Minibinder substitutions against a molybdenum cofactor biosynthesis protein F N-terminal domain

The site posed a problem of mixed chemistry: its β-strands presented aromatic and aliphatic side chains beside arginines, so a binder had to cover a greasy surface while accommodating positive charge. The target was a molybdenum cofactor biosynthesis protein F N-terminal domain-containing protein from Alphaproteobacteria, and the binder was a helical minibinder of 68 residues. All structures and binding effects described here were inferred by computation rather than observed.

Target sequence: MSTGTILNIAAAFSFAFMASAAQAAPPEVRGEGARTDISVPTALMDGTKIMYTLVDGQSFEVTFEKGVVNWRGLAGSAKGKSGRNVSYAAHKLDNGLYRVRWNDARMDDDFDFITLLIDLNKQTVFDCSLLNYGDKSPAKPEVRFIPGVIHSVSRS

Starting binder sequence: MTLDEAIDKLIKELEALKKGKTSTEDVNEALDEFSDHLAALPDGPSGMSPEQREKLEALQEHLKKYRQ

A model of the two together, with the target as the first chain:
Amino acid sequence: MSTGTILNIAAAFSFAFMASAAQAAPPEVRGEGARTDISVPTALMDGTKIMYTLVDGQSFEVTFEKGVVNWRGLAGSAKGKSGRNVSYAAHKLDNGLYRVRWNDARMDDDFDFITLLIDLNKQTVFDCSLLNYGDKSPAKPEVRFIPGVIHSVSRS
Amino acid sequence: MTLDEAIDKLIKELEALKKGKTSTEDVNEALDEFSDHLAALPDGPSGMSPEQREKLEALQEHLKKYRQ
Repeated sequence: MSTGTILNIAAAFSFAFMASAAQAAPPEVRGEGARTDISVPTALMDGTKIMYTLVDGQSFEVTFEKGVVNWRGLAGSAKGKSGRNVSYAAHKLDNGLYRVRWNDARMDDDFDFITLLIDLNKQTVFDCSLLNYGDKSPAKPEVRFIPGVIHSVSRS
Repeated sequence: MTLDEAIDKLIKELEALKKGKTSTEDVNEALDEFSDHLAALPDGPSGMSPEQREKLEALQEHLKKYRQ
């Protein structure tokens, strides 16, 4: 295993340019020192579980853990569907206001870009997702830009 | 960047995605920018103008026409 070589990085960072030319420190360790236009990377959603219903009747349970999300559909057309251990990213826009995002790839035939805007103060979500973009998907691509309400939030 | 610019970028990336001319990373970036600017509106996502909403609805109709 060539971990030490990777940490010298440029193959990794022969181009180290790479991430690094502009930044001295990782964005997520500084809290407020990050350079973004509107939001900063965060781990604050790790350990959170939400249950919510979108205005079209789809309902979900979503659990964020370190670096991954688990979700399952509870009602509507989502019922019976789930995803497990999907890598996710989160950004904080304001206290209690987060954007979370993951790509949900199913075997062979579907690929979804899932984005939720989560407002823990108002207990609302807004789903900003792009559905059915898999190369071999039998379904037509579509967008899902709809609001929902959060029924419960718990933290572990 | 403005929300209008983010919408235009998202539309451009989705059209490129259908043609196999962009990456998931570029689509994710465009979607991140769009959703962040949407969340930053004073009224949140419900603050989109009718014109912005119409653009996104037109995109959805356009996407339904392409085989992919």

Each mutant was built on and compared with the template, meaning the best design up to that point. Substituted residues belong to the binder, and the partners they touched belong to the target.

1. Asn28Glu/Ser35Leu/Leu56Phe altered a hydrogen-bond partner of target Asn103, a serine against Leu117 and Cys128, and a leucine on Phe145. For this binder, the combination was predicted to hinder binding severely. The binder shifted, and Glu28 kept Phe113 but lost the hydrogen bond. Leu35 reached target Arg99, Thr115 and Phe126 while leaving Leu117, so its bulk may have helped displace the helix.

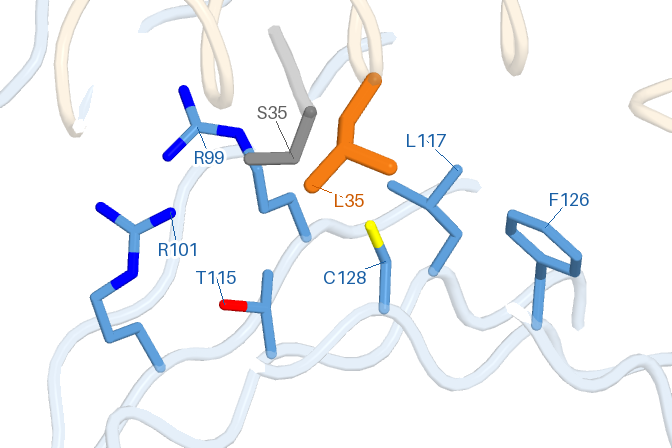
Ser35Leu, with the old side chain gray, the new one orange, and target residues including Arg99, Leu117 and Cys128 blue. Dashes in these pictures mark polar contacts in a single prediction; the description keeps to bonds found in a majority of the models.

2. Asp32Glu/Leu63Ile lengthened an acid that paired with target Arg99 and Arg101, and changed a leucine that grazed Tyr133, Pro141 and Val143. This mutant was predicted to bind far more weakly than the template. Ile63 rested on Pro141, and in a shifted pose Glu32 touched the arginines without forming salt bridges. The extra methylene may have misplaced the carboxylate.

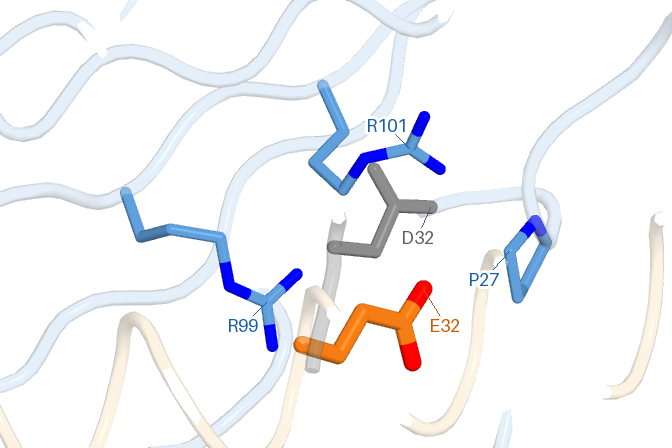
Asp32Glu with target Arg99 and Arg101.

3. Leu31Phe/Asp32Glu enlarged a leucine lying on target Thr115 and Leu130, together with the arginine-bound aspartate. In this binder, the pair sharply reduced predicted binding. Glu32 retained the salt bridges this time, but Phe31 left Thr115 for a patch including Cys128 and Val143. The pose moved and binder Asn28 lost its hydrogen bond, suggesting that charge pairing alone could not preserve the fit.

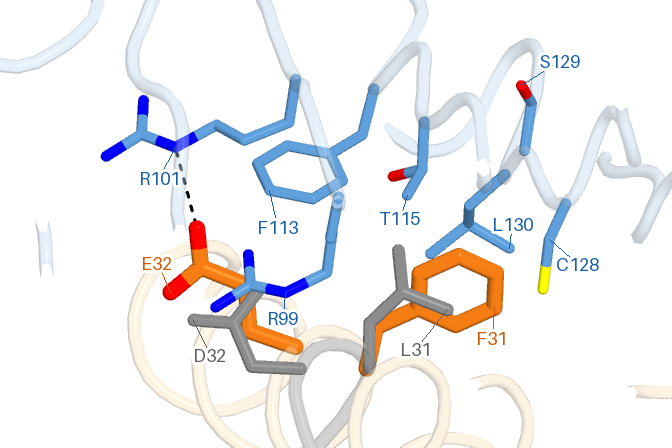
Leu31Phe/Asp32Glu with target Arg99, Arg101, Thr115, Cys128 and Leu130.

4. Asn28Tyr/Asp36Tyr/Gln68Leu replaced the partner of target Asn103, an aspartate bonded to Ser39 and Arg99, and a terminal residue with no stable contact. For this mutant, the predicted strength of binding shrank drastically. No reliable binding mode emerged. Swapping short polar groups for large rings plausibly cost both polar pairing and shape complementarity.

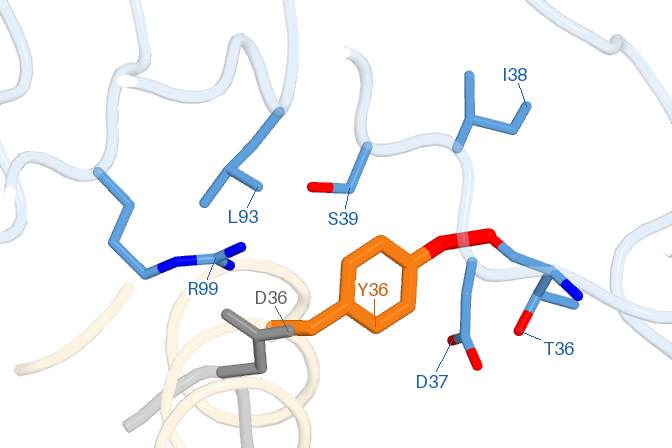
Asp36Tyr with target Ile38, Ser39, Leu93 and Arg99.

5. Asp36Leu/Leu38Lys/Ala40Val changed the same aspartate, a leucine on target Leu117 and Phe126, and an alanine that brushed Ile38. The set was predicted to hinder binding greatly, and the binder could not be placed with confidence. Removing an acid beside Arg99 and putting a charge against hydrophobic residues were both plausible causes.

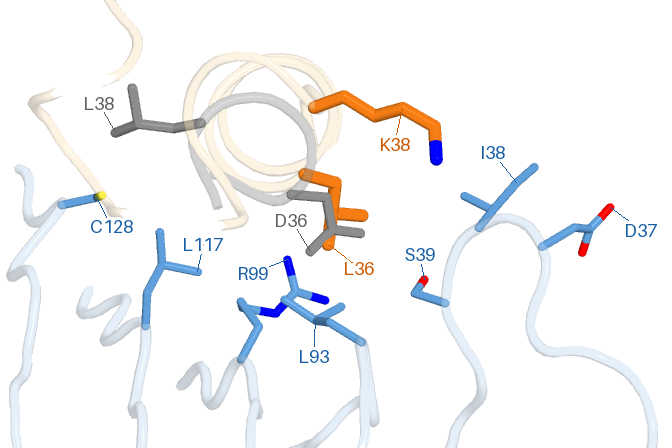
Asp36Leu/Leu38Lys with target Ser39, Leu93, Arg99 and Leu117.

6. Ser35Val/Leu63Ile changed the serine against target Leu117 and Cys128 and the leucine loosely touching Tyr133, Pro141 and Val143. The mutant was predicted to bind more strongly than the template, and it became the new template. Val35 kept the serine's partners and added Arg99 and Thr115, while Ile63 settled on Pro141 and Val143. A compact nonpolar group probably filled the space at position 35 without crowding it, although neither substitution was tested alone. Leu63Ile had also been present in mutant 2, which cast suspicion on Asp32Glu there.

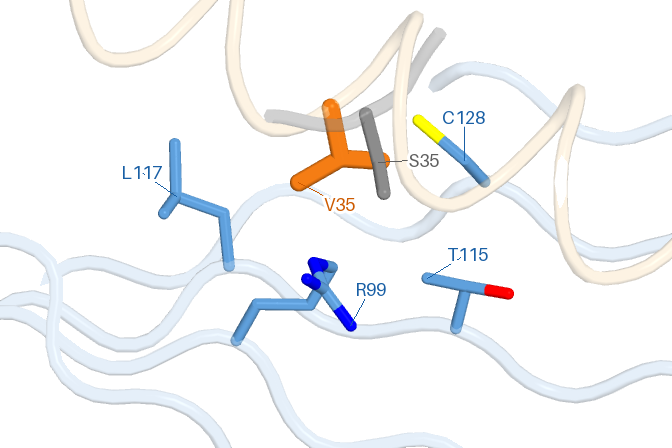
Ser35Val with target Arg99, Thr115, Leu117 and Cys128.

7. Asn28Thr/His37Tyr/Gln68Val altered the asparagine bonded to target Asn103 and residues that only skimmed Thr36 and Lys140. In this binder, the substitutions reduced predicted binding. Thr28 still lay against Arg101 and Phe113 but was perhaps too short for the hydrogen bond, and Tyr37 and Val68 found no lasting partners. The pose shifted, drawing binder Leu17 and Val27 off target Phe113.

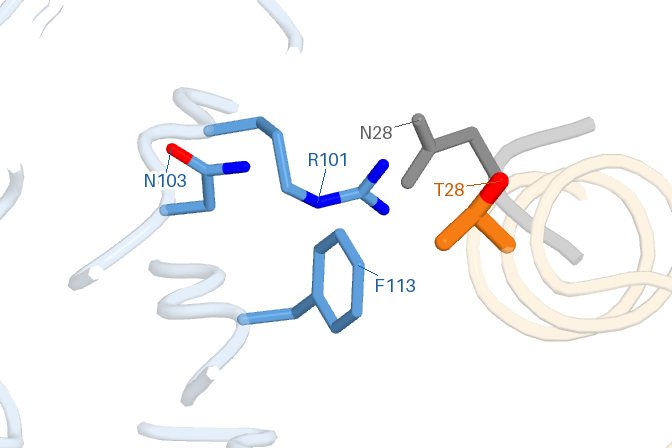
Asn28Thr with target Arg101, Asn103 and Phe113.

8. Leu14Phe/Val27Lys replaced aliphatic residues resting on target Leu130 and Phe113, respectively. The predicted strength of binding shrank markedly, and the model gave no dependable pose. A lysine would be costly to bury against Phe113, and the larger ring at position 14 may not have fitted.

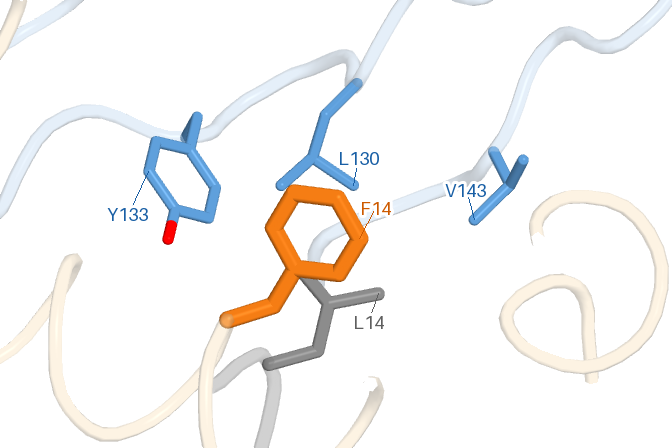
Leu14Phe with target Leu130, Tyr133 and Val143.

9. Leu17Phe/Leu31Met/Ala40Lys changed a leucine on target Phe113 and Tyr133, another on Phe113 and Leu130, and an alanine without a regular partner. For this binder, the combination was predicted to help binding, and it was carried forward as the template. Phe17 met the same aromatic residues, Met31 spanned Thr115, Cys128 and Leu130, and Lys40 stayed free. Binder Leu14 also gained a backbone hydrogen bond with target Tyr133. Aromatic packing at position 17 could have contributed, as could a flexible methionine following the sheet more easily than the rigid Phe31 of mutant 3.

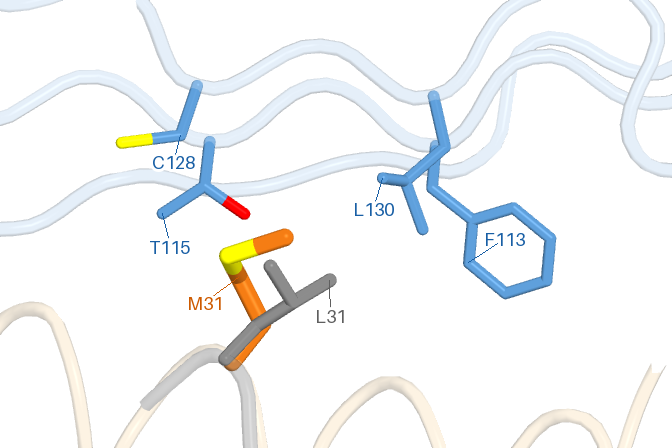
Leu31Met with target Phe113, Thr115, Cys128 and Leu130.

10. Leu56Val/Gln68Asn shortened the leucine on target Phe145 and the glutamine that lightly touched the loop around Lys140. This mutant was predicted to bind more weakly than the template. Asn68 had no persistent contact. Val56 still reached Phe145, but binder Leu10 no longer did, suggesting looser packing around that ring.

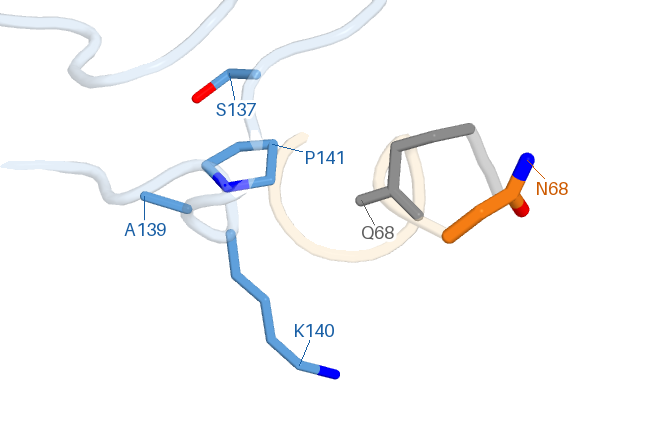
Gln68Asn with target Ser137, Ala139, Lys140 and Pro141.

11. Phe17Arg/Phe34Leu removed one ring from target Phe113 and Tyr133 and another from Phe145. In the model, the pair reduced binding steeply. The new side chains kept those partners, but the binder moved and its Leu10, Met31 and Ala39 lost hydrophobic contacts. Arginine and leucine probably reproduced the shape of the rings poorly.

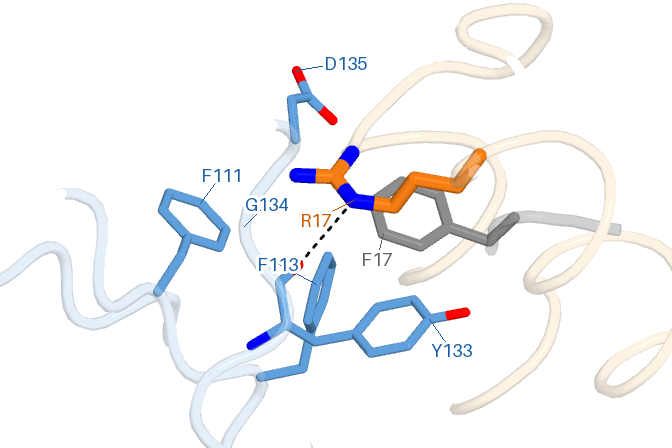
Phe17Arg with target Phe111, Phe113, Tyr133 and Asp135.

12. Val35Asn/Leu56Gln put amides in place of the valine on target Arg99, Thr115 and Leu117 and the leucine on Phe145. For this mutant, the predicted strength of binding shrank. Asn35 hydrogen-bonded to Thr115 but gave up Arg99 and Leu117, while Gln56 stayed on Phe145. The new bond apparently did not repay the loss of nonpolar packing.

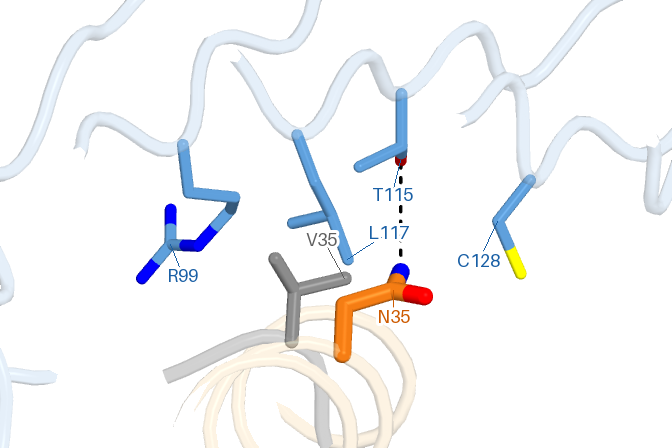
Val35Asn with target Arg99, Thr115, Leu117 and Cys128.

13. Ala39Asn/Pro45Gln/Ile63Phe changed an alanine against target Leu93 and Leu117, a loop proline on Leu117 and Phe126, and the isoleucine touching Tyr133 and Pro141 through Val143. The set was predicted to hinder binding considerably. In the altered pose Asn39 lost Leu93, Gln45 disengaged, and Phe63 kept only Tyr133 and Val143. Larger polar groups seemed ill suited to the leucine-rich patch, though the ring may also have interfered.

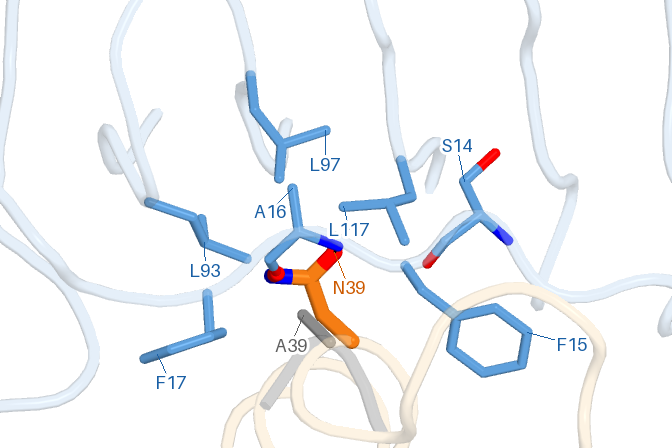
Ala39Asn with target Leu93, Leu97 and Leu117, the old binder superimposed on the new pose.

14. Asp32Tyr/Phe34Leu/Val35Gln replaced the acid paired with target Arg99 and Arg101, the ring on Phe145, and the valine over Thr115 and Leu117. The mutant was predicted to bind much more weakly than the template, with no credible docked arrangement. Losing charge pairing and close packing on the same stretch of helix was a likely reason.

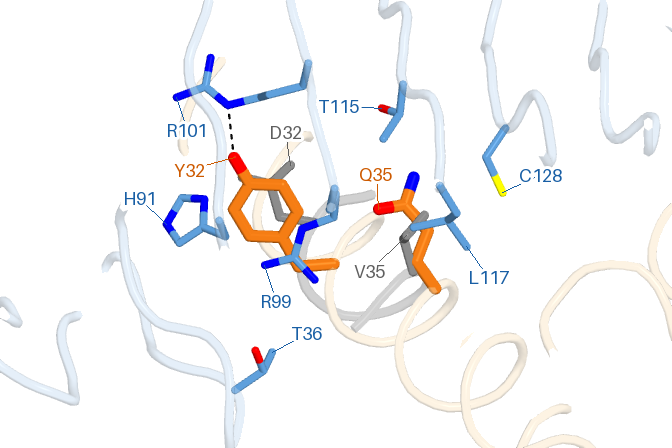
Asp32Tyr/Val35Gln with target Arg99, Arg101, Thr115 and Leu117.

15. Phe34Leu/Lys40Arg changed the ring on target Phe145 and a lysine that lacked a partner. In this binder, the pair reduced predicted binding. Arg40 hydrogen-bonded to the backbone of target Asp37 and Leu34 stayed on Phe145, but the pose shifted and binder Leu14 lost its bond with Tyr133. Every mutant containing Phe34Leu fared worse, hinting that the full ring mattered, though the substitution was never isolated.

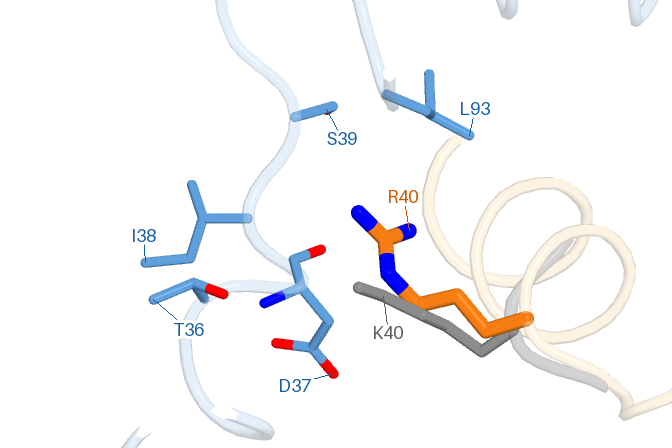
Lys40Arg with target Thr36, Asp37 and Ile38, the old binder superimposed on the new pose.

16. Met1Lys/Leu56Glu/Gln68Met altered the free first residue, the leucine on target Phe145, and the glutamine skimming the Lys140 loop. The predicted strength of binding shrank substantially. Neither end of the binder held a contact, and Glu56 remained against Phe145 in a displaced pose. A carboxylate beside that nonpolar ring was the likeliest liability.

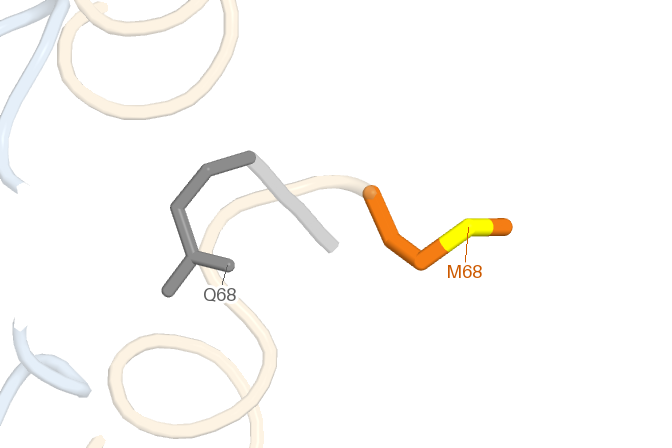
Gln68Met, with the old binder superimposed on the new pose and no target residue near enough to be drawn.

17. Asn28Tyr/Leu56Ala/Lys64Ala changed the partner of target Asn103, the leucine on Phe145, and a lysine that grazed Lys140. For this binder, the combination was predicted to hinder binding severely. Tyr28 added contact with Trp102 and bonded to the Asn103 backbone, while Ala64 only brushed Pro141. The binder shifted, and its Ala56 and Leu10 were both off Phe145. Uncovering that ring may have outweighed anything the tyrosine offered.

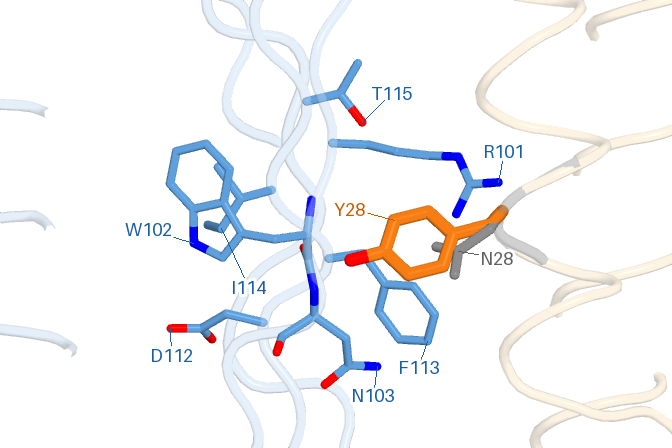
Asn28Tyr with target Arg101, Trp102, Asn103 and Phe113, the old binder superimposed on the new pose.

The best design overall was mutant 9, which carried Leu17Phe/Leu31Met/Ser35Val/Ala40Lys/Leu63Ile relative to the start. It was predicted to bind better than the starting binder, with a confidently modelled interface.

Final binder sequence: MTLDEAIDKLIKELEAFKKGKTSTEDVNEAMDEFVDHLAKLPDGPSGMSPEQREKLEALQEHIKKYRQ

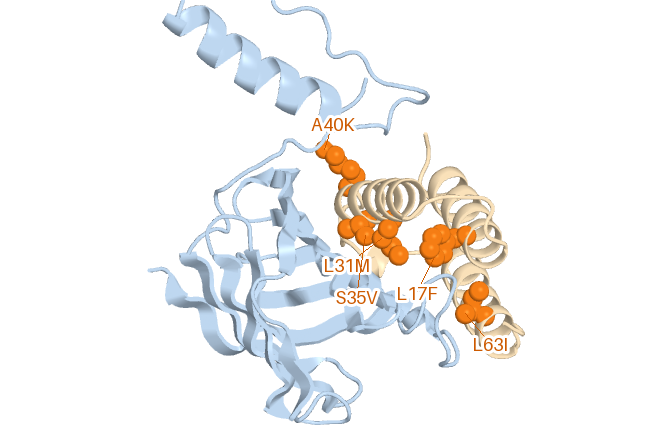
The whole final complex, with the target pale blue, the binder pale orange, and side chains that differ from the start as orange spheres.

The predictions favored closely fitted nonpolar packing with short polar side chains alongside, although substitutions always came in groups and individual preferences remained inferences. On the binder's central helix, flexible Met31 and compact Val35 covered the strands around target Thr115, Leu117 and Leu130, while Leu38, small Ala39 and the loop residue Pro45 covered Leu93, Leu117 and Phe126. Target Phe113 and Tyr133 were best served by binder Leu14, Phe17 and Val27, target Phe145 by binder Leu10, Phe34 and Leu56, and target Pro141 and Val143 by binder Ile63. For polar pairing, the models favored binder Asp32 and Asp36 facing the target's arginines, and binder Asn28 facing Asn103.

The predictions argued against charged or polar groups on the hydrophobic patches, large rings at binder positions 28, 31, 32 and 36, a longer acid at 32, and smaller side chains at 34 or 56. They did not reward a new hydrogen bond when it came with disturbed packing elsewhere.